The target is a ferredoxin from Aerococcaceae.

Target sequence: MKFFVKTEKCIACGRCYLNYPDIFDSTDEGIAFVKETANEKDHTASRNVVYECPTRAIQMVEPDAQV

Starting antibody Fv, numbered sequentially along each chain: VH: QVQLVQSGAEVKKPGSSVKVSCKASGGNFRRDPISWVRQAPGQGLEWMGWIIPLLDMANYAQKFQGRVIITADESSNTAYMELNSLKSEDTAVYYCAKMLFYAGKKKRDDVIDALAIWGQGTMVTVSS VL: DIVLTQTPLSLPVSLGDQASISCRSSQSLLGRGGINYLHWYLQKPGQSPKLLIYKASDRASGVPDRFSGSGSGTDFTLKISRVEAEDLGVYFCSQTVQVPPLTFGAGTKLELK

The predicted pose of the binder on its target:
């Protein structure tokens, strides 16, 4: 399970990348994204971030979703 | 300077509805959540719900789910709270309040993440 | 939902006293980045609530330094070093670590003896 950010739902509140800087970063406009260097085990251990996002823009998904 | 100005006091009969307005001036109306909080006479604060205008996304406290509708009009920078099927227990002061979030890569000490701005309150009295 | 328990519910004081108000949370309010999402509001008689302290210890604009917030995780304290007449009213704590919903403590009434 890995994090996915629905960027259209992000309001640039900063919670995820301020609290979980090892997993999330932001654009210059403050829009969150998942860092490429973050691994799946760190994502699962940090699952609470899903509920800390005020818009529920952060989700956990299976990394091998069928194309 | 950010200000929230609410509509005037209302007297309503049981079973009717009330719609309170909250006009914002200044600040970022689109991205900042506008909360509605009520306070019955002599009681504490009760969060009813909020709206994030940019997303047209409202969330409600479970107690009010199904009775409250929160909306926003970006053209007038105004949020609305409608409470339906009024009972005498709904007699309270209704506040709107604005949460100020981080706005981009600006200094982090500008991020309050709390209800920083409050309207003046709207007294709603429900009586026969 | 996160439950916040304030003690005492009523705090009679004389002007010039120190005052201390507690807020306890059913869950940790400490974000992984070291930020405590616990806030304090003061509601003076006949007024709207006003933000007093945010993130456990940061004073809002215009708040005198006789107000200080402390604590982390589940236990938080608001202190007033010398109570003045303008400090009388009801103090509420609130959390924003998990939102929605926002939740409030029941309030602590600071009043003259």
């Amino acid at each position: 399970m890995k994090f996915f950010v629905k960027t259209e739902k992000c309001i640039a509140c900063g919670r995820c990348y301020l609290n979980y800087p090892d997993i999330f970063d932001s654009t210059d406009e403050g829009i969150a994204f998942v860092k490429e260097t973050a691994n799946e085990k760190d994502h699962t251990a940090s699952r609470n971030v899903v509920y800390e996002c005020p818009t529920r823009a952060i989700q956990m998904v299976e990394p091998d979703a069928q194309v | 300077q950010v200000q929230l100005v609410q509509s005037g006091a209302e007297v309503k009969k049981p079973g009717s509805s009330v719609k309170v307005s909250c006009k914002a001036s200044g600040g970022n109306f689109r991205r900042d959540p506008i909360s509605w909080v009520r306070q019955a006479p002599g009681q504490g604060l009760e969060w009813m719900g909020w709206i994030i205008p940019l997303l047209d996304m409202a969330n409600y406290a479970q107690k009010f789910q199904g009775r409250v509708i929160i909306t926003a009009d970006e053209s007038s920078n105004t949020a609305y709270m409608e409470l339906n099927s009024l009972k005498s227990e709904d007699t309270a002061v209704y506040y709107c309040a604005k949460m100020l979030f981080y706005a981009g890569k600006k200094k982090r000490d500008d991020v309050i993440d709390a209800l920083a701005i409050w309207g003046q309150g709207t007294m709603v009295t429900v009586s026969s | 939902d996160i439950v916040l328990t304030q003690t005492p519910l009523s705090l009679p004081v004389s002007l010039g006293d120190q005052a201390s108000i507690s807020c306890r949370s059913s869950q940790s309010l400490l974000g992984r980045g070291g930020i405590n999402y616990l806030h304090w509001y003061l509601q003076k008689p006949g007024q709207s609530p006003k933000l007093l302290i945010y993130k456990a210890s940061d004073r809002a604009s215009g708040v005198p330094d006789r107000f200080s917030g402390s604590g982390s995780g589940t236990d938080f304290t608001l202190k007033i070093s010398r109570v003045e007449a303008e400090d009388l009213g009801v103090y509420f704590c609130s959390q924003t670590v998990q939102v929605p919903p926002l939740t409030f403590g029941a309030g602590t009434k600071l009043e003259l003896k």

All structures and binding effects described here come from modeling, and none has been tested by experiment.

The first mutant combines VL V97S and VL P100F in CDR-L3 and is predicted to bind more tightly than the starting design. Serine keeps the hydrogen bond to target R15, which runs through the binder's backbone and does not need valine. VL F100 has no lasting contact with the target, and the backbone bonds from VL 99 and 100 to target R56 disappear. Elsewhere, VH P33, I52 and V111 gain contacts with target I11, T55 and L18 respectively, while VH F101 leaves target P54 and VH R108 leaves target L18. The benefit may come from this resettling, though neither mutation can be credited alone. This mutant becomes the current lead.

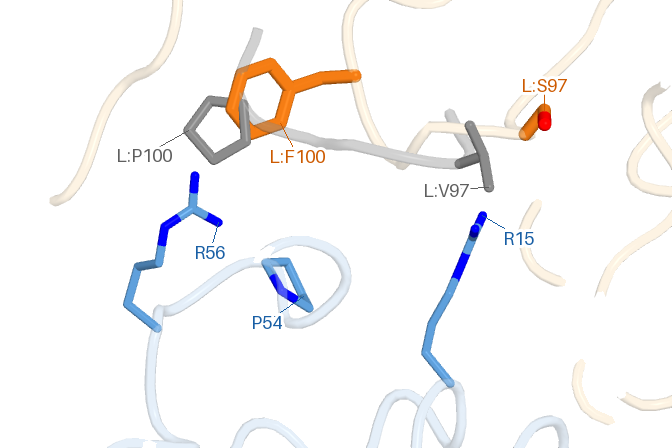
VL V97S and P100F near target R15, P54 and R56, with old side chains in gray, new ones in orange and target residues in blue. The close-ups each come from a single predicted structure, whose polar contacts are dashed; a bond that most other predictions lack is treated as absent in the text.

With VH I52V, F101L and Y102I, the predicted effect is negative. The shorter valine still reaches target I11 but loses target T55. VH L101 keeps the phenylalanine's contacts with target I11 and C13 and adds A12, and VH I102 rests against target A12 and G30, where tyrosine only grazed the surface. These additions do not pay off, perhaps because smaller aliphatic side chains fill the site less well. The current lead is kept.

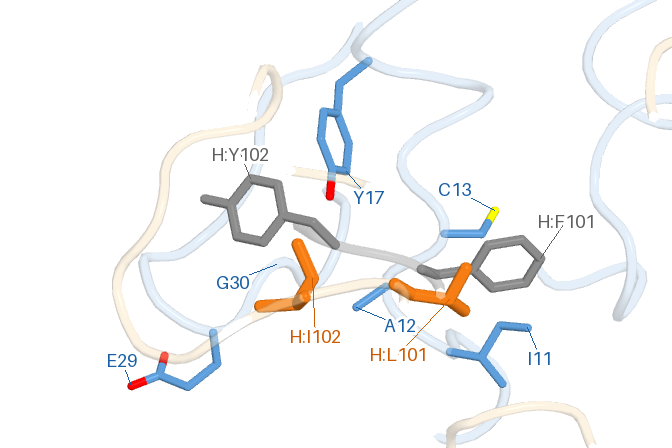
VH Y102I and F101L with target I11, A12, C13, Y17, E29 and G30.

A mutant carrying VH I52S and VL R32F scores far below the current lead in the modeling. The small, polar serine in CDR-H2 hardly reaches target I11 and gives up T55. In CDR-L1, phenylalanine still lies against target N19 and Y20, but it cannot reproduce the arginine's hydrogen bond to the N19 backbone or its salt bridge with target D22. The binder also moves on the target, and VH R31, W50 and V111 lose their contacts. Either mutation could be responsible, and both are dropped.

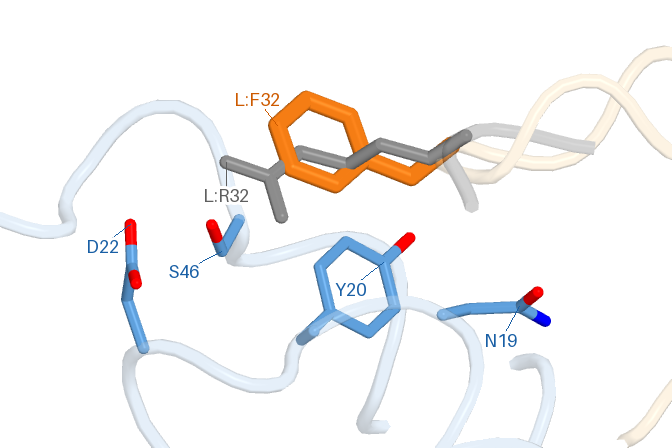
VL R32F with target N19, Y20, D22 and S46.

The single mutation VL L38F has a positive predicted effect. Neither leucine nor phenylalanine at this CDR-L1 position touches the target consistently, so contacts do not explain the gain. The larger ring might help support the loop beside VL Y37. The mutation joins V97S and P100F in the current lead.

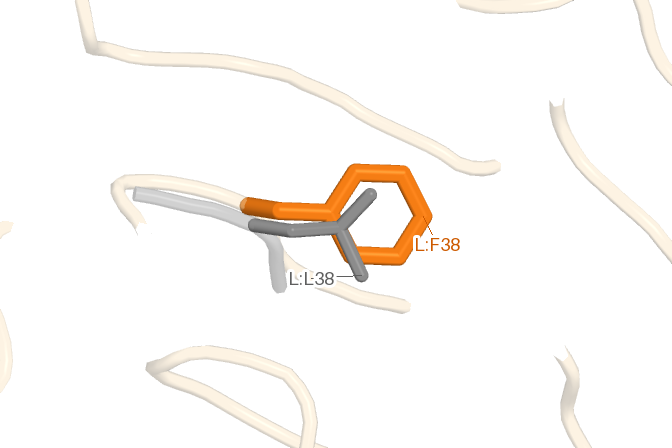
VL L38F, with no target residue close enough to be drawn.

Together, VH R31D and Y102E are predicted to make binding much weaker. Aspartate in CDR-H1 keeps the arginine's contact with target I11. Glutamate in CDR-H3, however, loses both the tyrosine's contact with target C13 and its hydrogen bond to target Y17. The pair also adds negative charge facing a protein that is already acidic, which may compound the loss. Neither is carried forward.

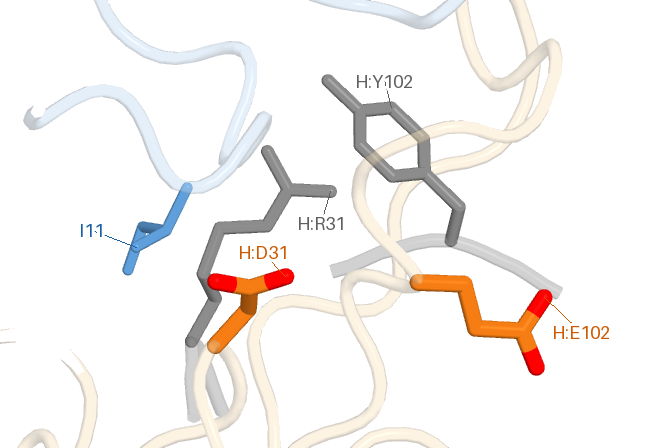
VH Y102E and R31D with target I11, the old binder laid onto the new pose.

For VH L54I with VL R32V and S97E, the predicted effect is strongly negative. The model cannot place this binder reliably, so there are no new contacts to compare. In the current lead, VH L54 skims target E8, C10 and I11, VL R32 lies against target N19 and Y20, and the VL S97 backbone bonds to target R15. Which change does the damage is unclear, and the lead stands.

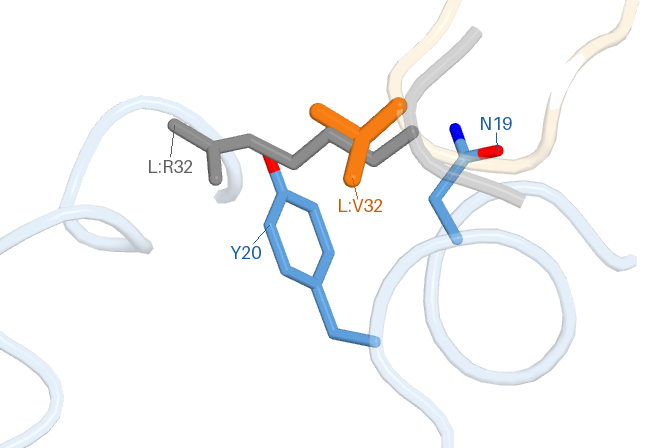
VL R32V with target N19 and Y20.

Pairing VH L54P with VL Y37K gives much weaker predicted binding. The tyrosine lies against target R15 and hydrogen-bonds to target N19, whereas lysine loses both interactions and brings a positive charge close to R15. Nearby, VL G33 loses its bond to target N19 and VL I35 its contact with target L18. Charge repulsion is a plausible contributor, although proline also removes the light contacts of VH L54 and could distort CDR-H2. The mutant is set aside.

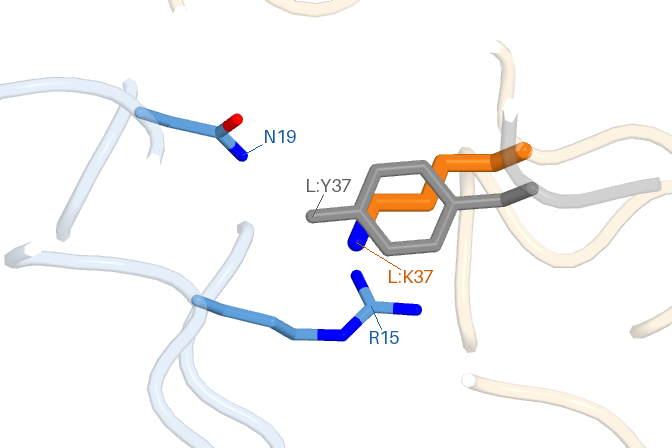
VL Y37K with target R15 and N19.

The combination of VH M57Y, VH K107H and VL R32I falls far below the current lead in predicted binding. Tyrosine fails to keep the flexible methionine's contact with target T55, and VH I52 loses T55 too. VL I32 retains target Y20 but not N19, while VH 107 stays off the target with either side chain. VH R31 gains a bond to the backbone of target C10 and VH F101 reaches target P54, apparently too little to compensate. The lead is unchanged.

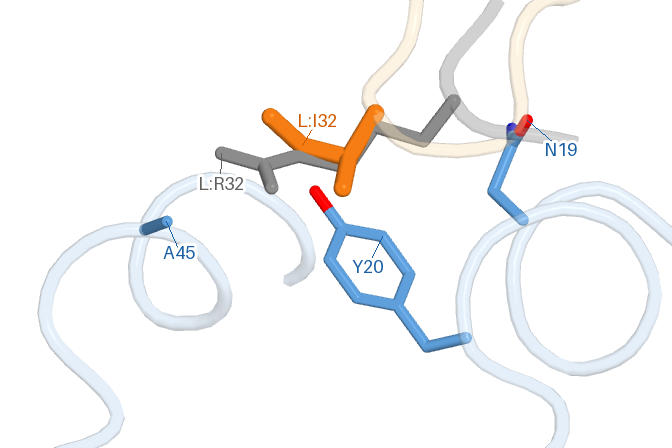
VL R32I with target N19, Y20 and A45.

Next, VH R31H and VL R32G give a mutant that is predicted to bind more weakly. Histidine still touches target I11. Glycine trades the arginine's packing against target N19 and Y20 for backbone hydrogen bonds to target Y20 and E52, and the binder settles in a different position. New contacts form, including a backbone bond between VH A103 and target A12, but VH P33 loses target I11, VH I52 loses T55 and VL G33 loses N19. The exchange seems unfavorable overall and is not adopted.

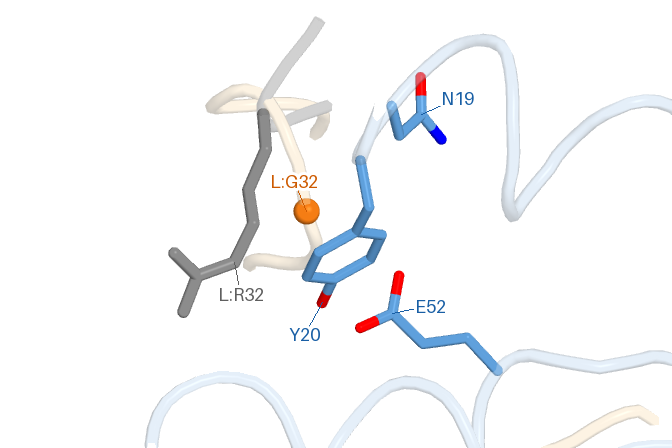
VL R32G with target N19, Y20 and E52.

On its own, VL Y37F has a negative predicted effect. Without the hydroxyl, the ring touches target N19 but cannot hydrogen-bond to it, and it no longer lies against target R15. VL G33 stays bonded to N19, now backbone to backbone. Since only the hydroxyl differs, it probably both supplies a useful bond and positions the ring. Tyrosine stays.

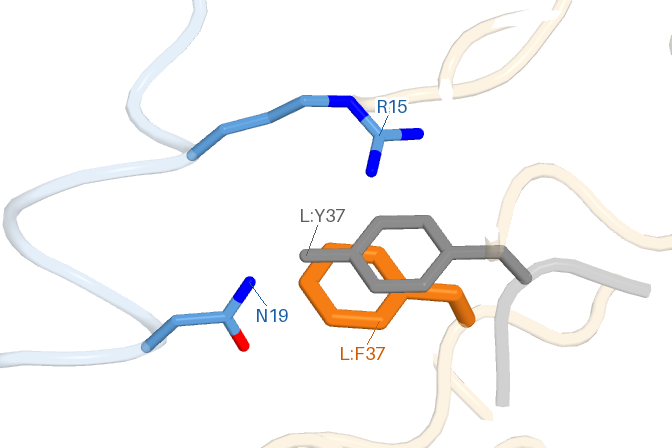
VL Y37F with target R15 and N19.

A mutant with VH R31G, VH F101P and VL Y37V is expected to bind far more weakly. No dependable model of the complex emerges. The original side chains cover target I11 (VH R31), I11 and C13 (VH F101), and R15 and N19 (VL Y37). Shrinking them all probably strips support from both chains at once, and the current lead is retained.

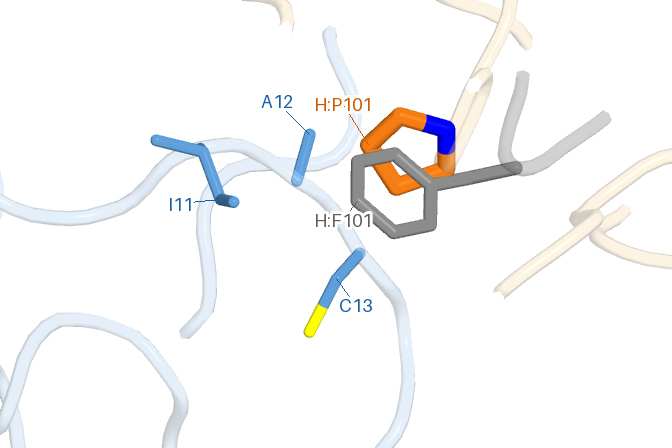
VH F101P with target I11, A12 and C13.

VL R32S alone scores below the current lead in the predictions. Serine hydrogen-bonds to the backbone of target N19 but is too short to lie along N19 and Y20 as arginine does. This suggests that arginine's reach is worth more here than a short polar contact, so it is kept.

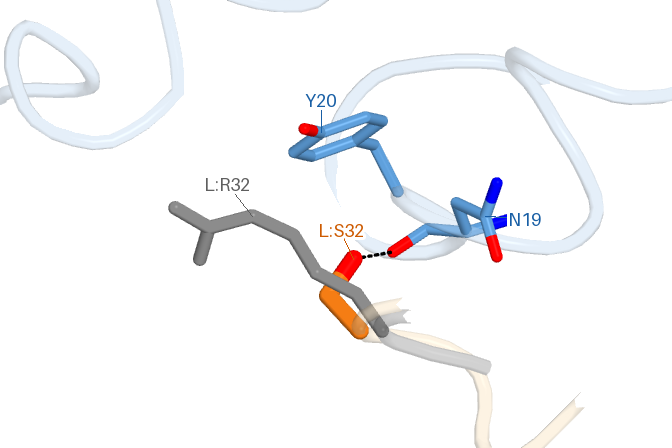
VL R32S with target N19 and Y20.

With VH P53A, VH M99L and VL Q98N, the design is predicted to bind more tightly. Neither VH position engages the target before or after, and asparagine at VL 98 only brushes target R15, as glutamine did. The one new contact is between VH R108 and target L18. The mutations may act indirectly through loop shape, but their separate contributions are unknown. All three pass into the current lead.

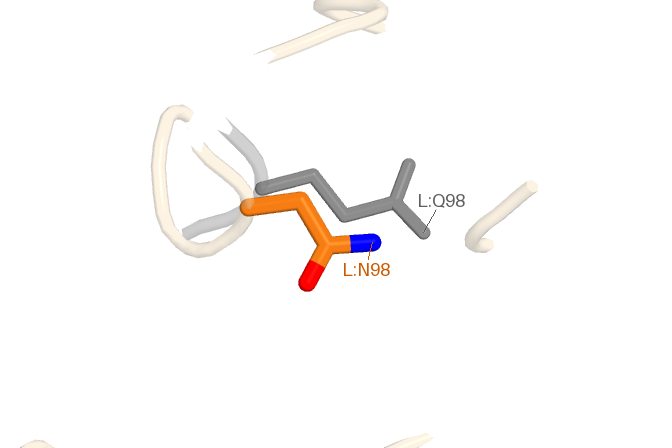
VL Q98N, with no target residue near enough to be shown.

The predicted effect of VL G31M is negative. Glycine sits at the edge of target N19, while methionine reaches target E52. Meanwhile VH K106 loses its contacts with target E29 and G30. The new contact may not repay that loss, or CDR-L1 may need glycine's backbone freedom. The mutation is discarded.

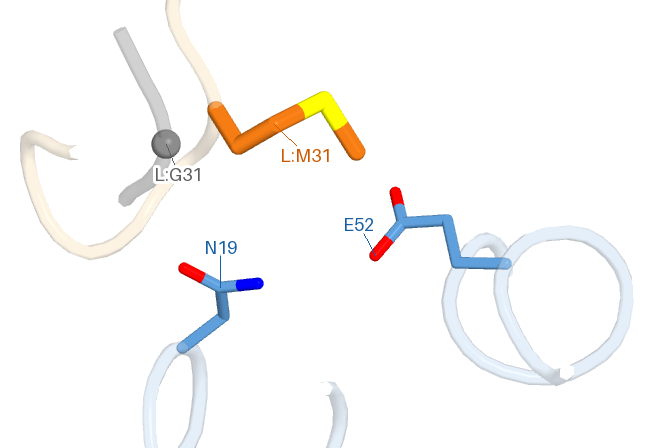
VL G31M with target N19 and E52.

Combining VH L54F, VH Y102L and VL Y37N puts predicted binding far below that of the current lead. VH F54 makes fuller contact with target I11, but VH L102 keeps only C13 of the tyrosine's contacts with target C13 and G14, and VL N37 reaches neither target R15 nor N19. VH R108 and V111 both leave target L18, VH K106 swaps target E29 for Y17, and VL N98 gains target E52. Losing the tyrosines plausibly outweighs the gains, and the lead stays.

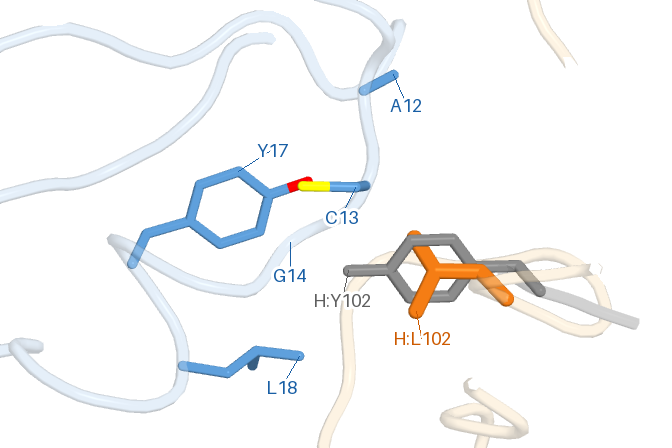
VH Y102L with target A12, C13, G14, Y17 and L18.

The best design overall carries VH P53A and M99L with VL L38F, V97S, Q98N and P100F. It is predicted to bind far more tightly than the starting design, with moderate confidence in the modeled interface.

Its sequence: VH: QVQLVQSGAEVKKPGSSVKVSCKASGGNFRRDPISWVRQAPGQGLEWMGWIIALLDMANYAQKFQGRVIITADESSNTAYMELNSLKSEDTAVYYCAKLLFYAGKKKRDDVIDALAIWGQGTMVTVSS VL: DIVLTQTPLSLPVSLGDQASISCRSSQSLLGRGGINYFHWYLQKPGQSPKLLIYKASDRASGVPDRFSGSGSGTDFTLKISRVEAEDLGVYFCSQTSNVFPLTFGAGTKLELK

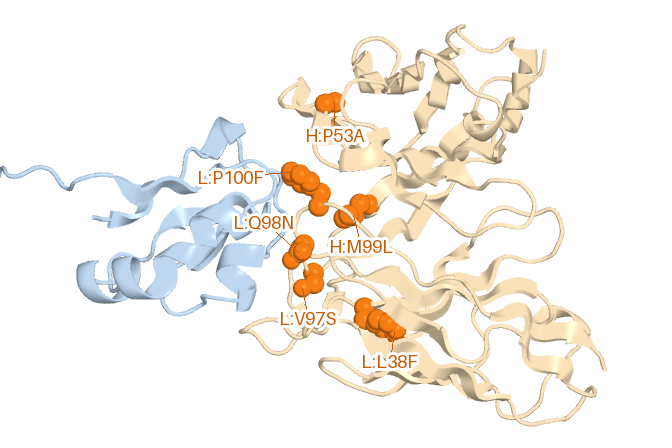
The whole final complex, with the target in pale blue, the binder in pale orange and side chains that differ from the start as orange spheres.

For this target, the predictions favor large hydrophobic and aromatic side chains on VH. VH I52, F101 and Y102 cover target I11, C13 and G14, with VH R31 also against I11, and VH I52, L55 and M57 meet target T55. These preferences are tentative, since none was tested by a single mutation. In CDR-H3, VH R108 and V111 cover target L18, and the acidic VH D113 pairs with target R15.

The clearest preferences are on VL, around target R15, N19 and Y20: tyrosine with its hydroxyl at VL 37, a long arginine at VL 32, and glycine over methionine at VL 31. The backbones of VL 96 and 97 also bond to target R15. The modeling argues against shrinking the contacting side chains, and less firmly against positive charge beside target R15 or added acids at VH 31 and 102. The predicted gains come from keeping these contacts while changing loop residues whose side chains touch the target little or not at all.